The target is a MarR family transcriptional regulator from Methanobrevibacter, or possibly one domain of it: MVEKNWKDDRIVLTPINLYMEYILLSYNNFLKEKLDDVSITYGELTYIYNIKYYPSISQRELAETLFVSEANVAKMIKKLVDKGLVKKQKDENNKSRNILTLTDKGEDVFVKINVLTCGWERKITKDLSNDDLFDLKEKLYHLTHESADL

The starting design is a 94-residue minibinder: SELEERFKEFLKDNGLAEILEKLSSEDIKNLLKHLRYAAEQGDPGAAAFFIFFYLRSALNSLSDDDDDDDDDFFSSLKSKLKKVAPFLKDFFDQ

The site is a helical surface of the target, where nonpolar V111, V115, L116 and C118 lie among polar and charged neighbors such as N114 and R122. The binder meets it mainly with helices 3 and 4. Every structure and binding effect described here is a prediction from computation, not a measurement. All substitutions are in the binder, and each trial starts from the best design so far, the parent.

Trial 1. How would you rate D43Y with G45Y for affinity: positive, negative or null?

Result: Strongly negative, most likely. Loop residue D43 forms a salt bridge with target R122, which G45 in helix 4 grazes. With two tyrosines, the binder has no reliable placement. Lost charge pairing or added bulk could be responsible.

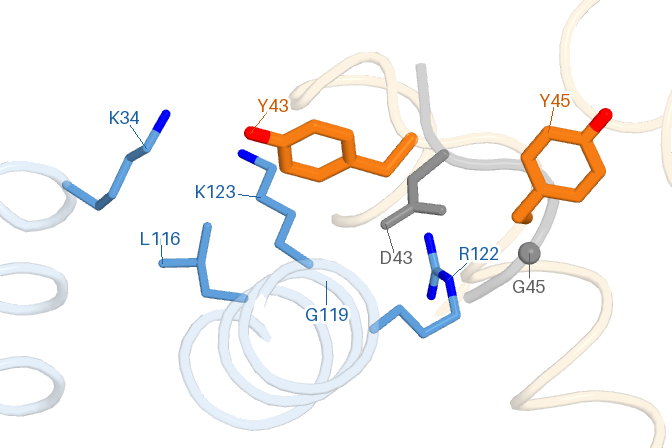
D43Y and G45Y overlaid on the parent's pose near target R122, with old side chains gray, new ones orange and target residues blue. Here and below, any dashes link polar atoms that lie close in one sampled model; the text goes by what most predictions agree on, which may be fewer bonds.

Trial 2. Do H34Q, A38V and F49Y improve complementarity with the target?

Result: No, predicted binding worsens greatly. In helix 3, H34 rests against target V111 and V115 and hydrogen-bonds to N114, while A38 brushes V115. F49 in helix 4 covers target C118. The variant's pose is uncertain, and no single substitution can be blamed.

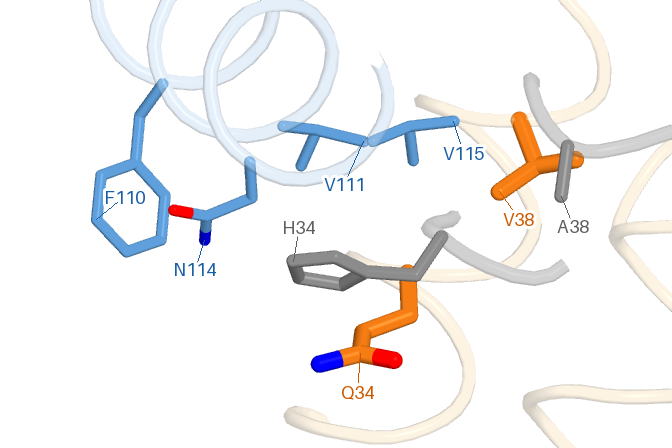
H34Q and A38V overlaid on the parent's pose, with target V111, N114 and V115.

Trial 3. Would N30L, Q41H and F49M make the binder better?

Result: Probably not; it looks much worse. In the parent's helix 3, N30 just reaches target K52 and Q41 leans on target L116. Leucine offers lysine no polar partner, and methionine removes the ring beside target C118, but without a dependable pose these remain guesses.

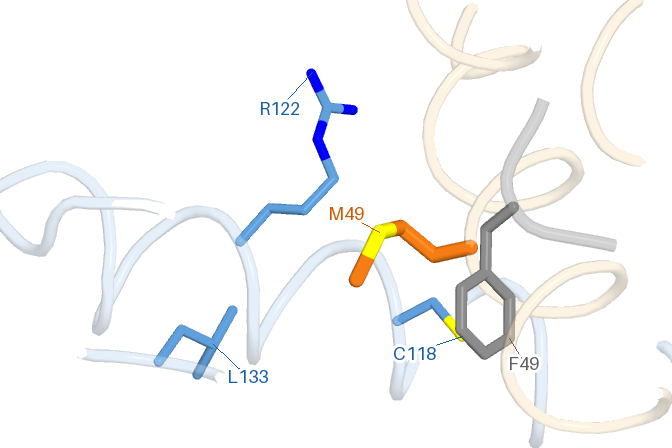
F49M beside target C118, R122 and L133.

Trial 4. Is N30E positive, negative or null for affinity?

Result: Positive, most likely. A glancing contact with target K52 becomes a salt bridge. The new glutamate also lies near target E107, but the attraction apparently outweighs that repulsion. This variant becomes the parent.

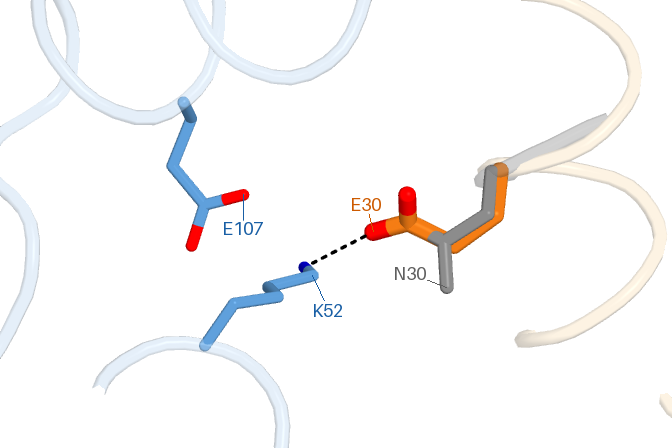
N30E with target K52 and E107.

Trial 5. Do K33R, F49M and F50M improve the fit?

Result: No, modelled binding falls sharply. K33 in helix 3 lies against target V111, while the two helix 4 phenylalanines together cover target N114, V115 and C118. The variant finds no convincing pose, perhaps because flexible methionines replace flat rings poorly.

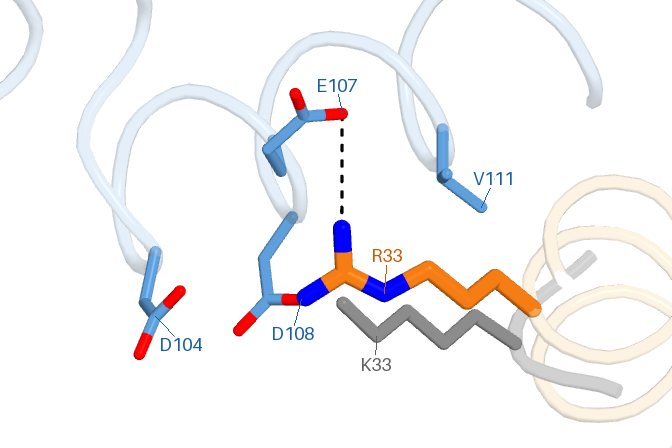
K33R among target D104, E107, D108 and V111.

Trial 6. Would A38W make the binder better?

Result: Probably not; it looks far worse. Alanine only skims target V115, yet tryptophan alone leaves the complex unresolved. A light contact need not mean spare room, and the large ring probably keeps the helices apart.

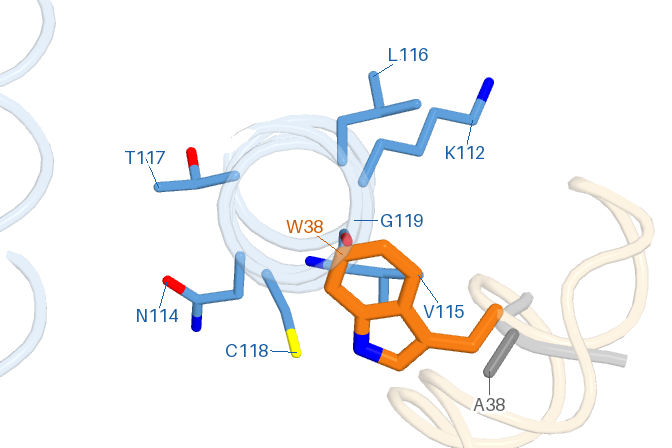
A38W overlaid on the parent's pose, near target V115, L116 and G119.

Trial 7. How would you rate A38G with F49H for affinity?

Result: Positive, most likely. G38 still brushes target V115. H49 keeps the contact with target C118, adds R122 and hydrogen-bonds to E121, so a polar ring seems suited to this charged border.

The pose also shifts. Binder K33 pairs with target D108, binder F52 meets target N130, and binder A46 moves from target C118 to V115. Binder Y37 loses target L116, and the D43 bridge to target R122 breaks. The credit cannot be divided, and both substitutions carry forward.

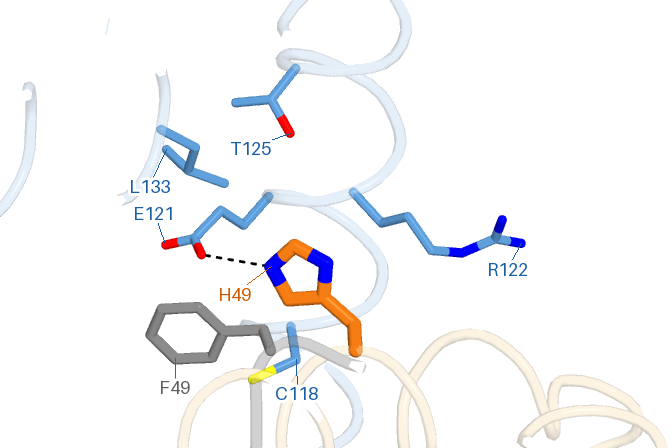
F49H with target C118, E121 and R122, the old binder overlaid on the new pose.

Trial 8. Do G38R and F50M improve complementarity?

Result: No, predicted binding drops steeply, and the pose becomes uncertain. Arginine brings bulk back beside target V115, consistent with the crowding inferred for tryptophan. Losing the F50 ring from target N114 and C118 may also matter.

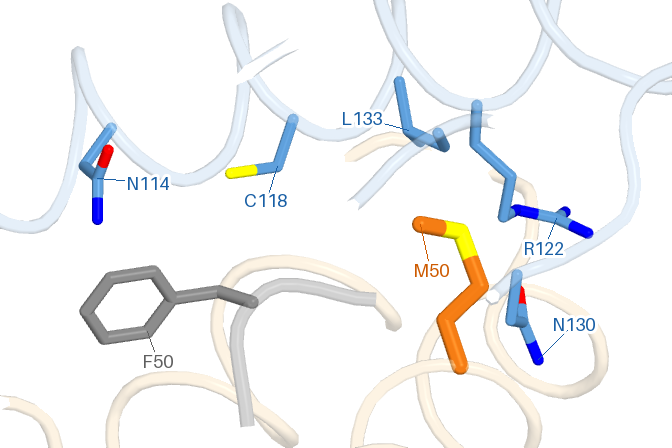
F50M overlaid on the parent's pose, near target N114 and C118.

Trial 9. Would N60K and K82D make the binder better?

Result: Probably, yes. In helix 4, K60 keeps asparagine's faint contact with target F134 and also approaches E138. In helix 5, a lysine with no lasting contact becomes an aspartate near the like-charged target D131. Binder K78 gains a salt bridge to D131, while binder K33 loses its bridge to target D108. These mixed changes do not clearly explain the gain, but both substitutions stay.

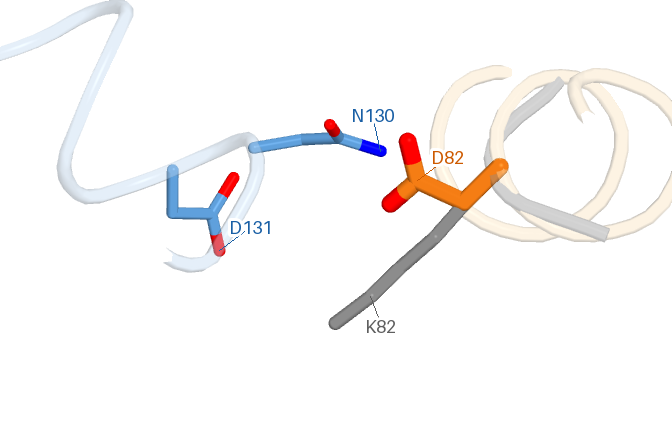
K82D beside target N130 and D131.

Trial 10. Are H49E, R56Q and K60R, all in helix 4, positive, negative or null for affinity?

Result: Strongly negative, most likely. E49 retains target C118 but loses R122 and the hydrogen bond to E121. Q56 gives up arginine's salt bridge to target D131 and most of its contact with F134. R60 settles against F134, but binder F53 leaves it, and binder K78 loses its D131 bridge. The broken polar pairings plausibly outweigh the new contact.

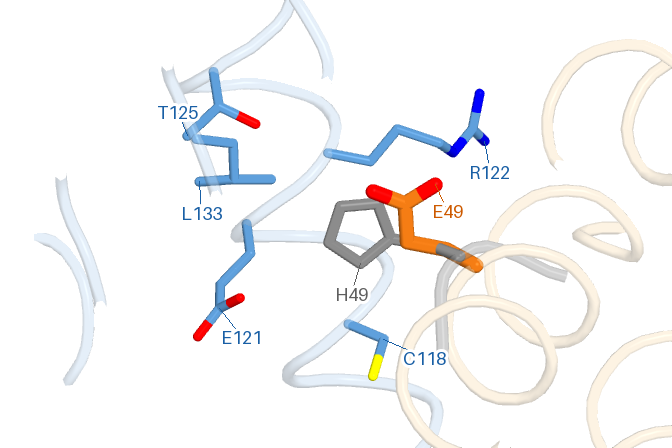
H49E with target C118, E121 and R122.

Trial 11. Do K33N, H34Q and A46Y improve the fit?

Result: No, computed binding is much weaker, with no trustworthy pose. Asparagine shortens the chain lying on target V111, glutamine removes the ring at target N114, and tyrosine may crowd target V115, where helix 4's small A46 sits. Any of these could contribute.

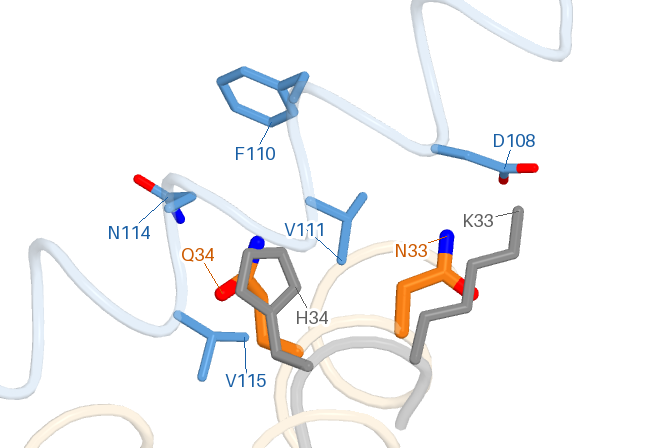
H34Q and K33N near target D108, V111, N114 and V115.

Trial 12. Would H34L, F50Y and R56V make the binder better?

Result: Probably not; it looks far worse. Leucine cannot make histidine's hydrogen bond to target N114, and valine cannot pair with target D131. Tyrosine adds a hydroxyl to the ring beside target C118. The binder's position is too uncertain to separate these effects.

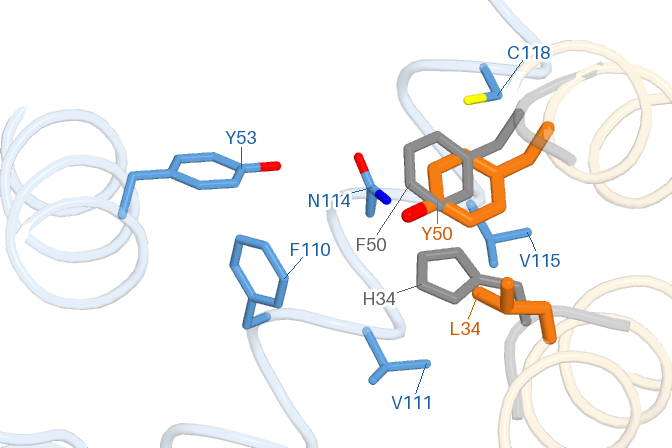
H34L and F50Y with target V111, N114, V115 and C118.

Trial 13. How would you rate R36E, Q41I and F52M for affinity?

Result: Positive, most likely. Position 36 in helix 3 stays clear of the target. I41 lightly meets target V115 and L116, nonpolar partners that the glutamine no longer reaches. M52 in helix 4 keeps the contact with target N130.

Binder R56 now also touches N130, binder D82 hydrogen-bonds to it, and K33 regains its bridge to target D108, although H49 sits less snugly against target E121. The benefit may be spread across these changes, and all three substitutions enter the parent.

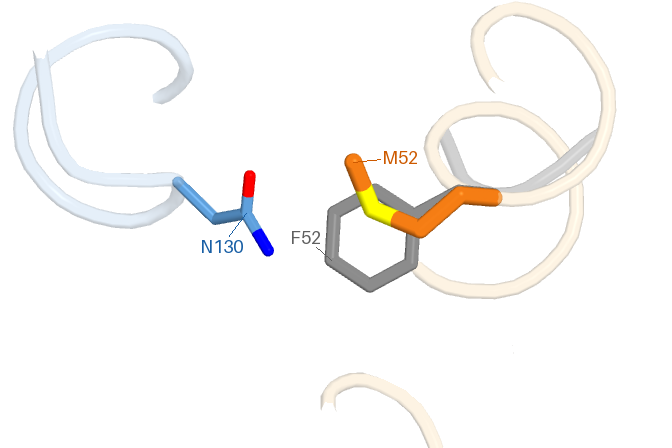
F52M beside target N130.

Trial 14. Do D43I and K60E improve complementarity?

Result: No, predicted binding worsens greatly, leaving no credible pose. In the parent, D43 only grazes target G119 and R122, while K60 rests on target F134. Isoleucine removes a charge near R122, and glutamate might be repelled by target E138.

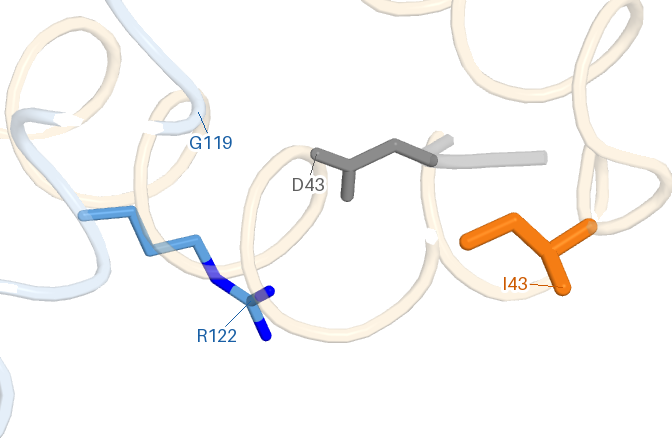
D43I overlaid on the parent's pose, with target G119 and R122.

Trial 15. Would I28V make the binder better?

Result: Probably not; it looks worse. Neither side chain at this helix 3 position keeps in touch with the target, so interface contacts offer no explanation. Removing a carbon may loosen the binder's own packing.

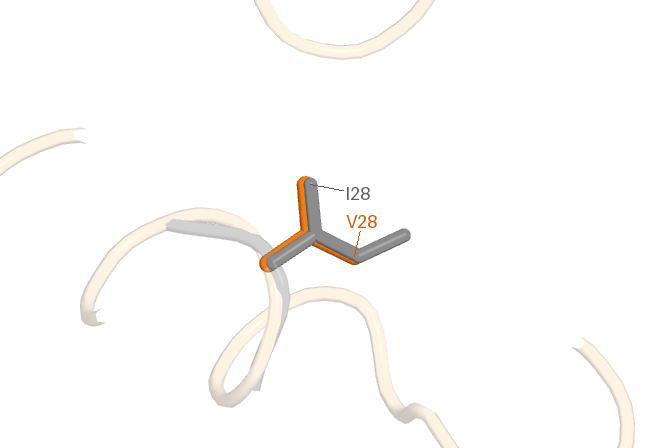
I28V, with no target residue near enough to draw.

Trial 16. Are Y37N and R56A positive, negative or null for affinity?

Result: Strongly negative, most likely. In helix 3, Y37 spans target K112 and V115, whereas asparagine touches V111 and V115. Alanine abandons all of R56's partners, target N130, D131 and F134. Binder H34 and F50 loosen from target N114, and D82 loses its hydrogen bond. Added contacts, from binder H49 to target E121 and binder F74 to target F134, apparently fail to compensate.

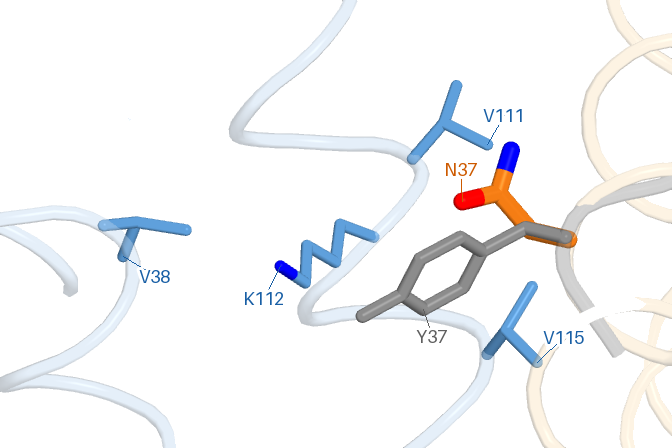
Y37N among target V111, K112 and V115.

The best design comes from trial 13 and carries N30E, R36E, A38G, Q41I, F49H, F52M, N60K and K82D. It is predicted to bind far better than the start, with a confidently modelled interface: SELEERFKEFLKDNGLAEILEKLSSEDIKELLKHLEYGAEIGDPGAAAHFIMFYLRSALKSLSDDDDDDDDDFFSSLKSKLDKVAPFLKDFFDQ

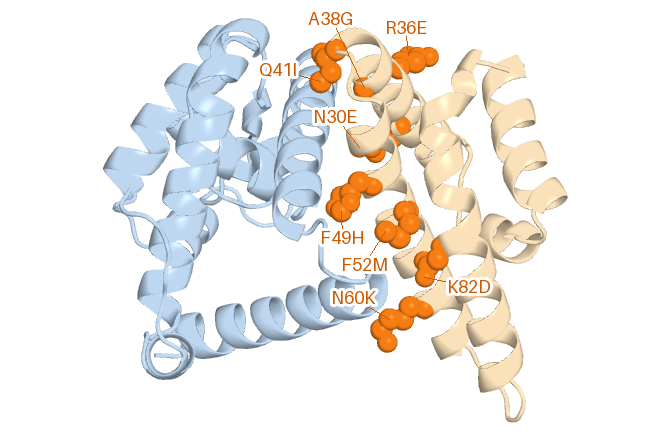
The final complex, target pale blue and binder pale orange, with side chains that differ from the start as orange spheres.

What does this target want? The predictions favor rings at binder H34, Y37 and F50 over the target patch from V111 to C118, with H34 hydrogen-bonding to N114 and small residues at binder 38 and 46. They favor histidine at 49, reaching target E121, and nonpolar M52 and F53 against target N130, L133 and F134. Around these, they favor matched charges: binder E30 with target K52, binder K33 with target D108, and binder R56 and K78 with target D131.

They argue against bulk at 38 and against trimming I28. Replacing H34, F50 or R56 also looks risky, though each was changed only alongside other substitutions.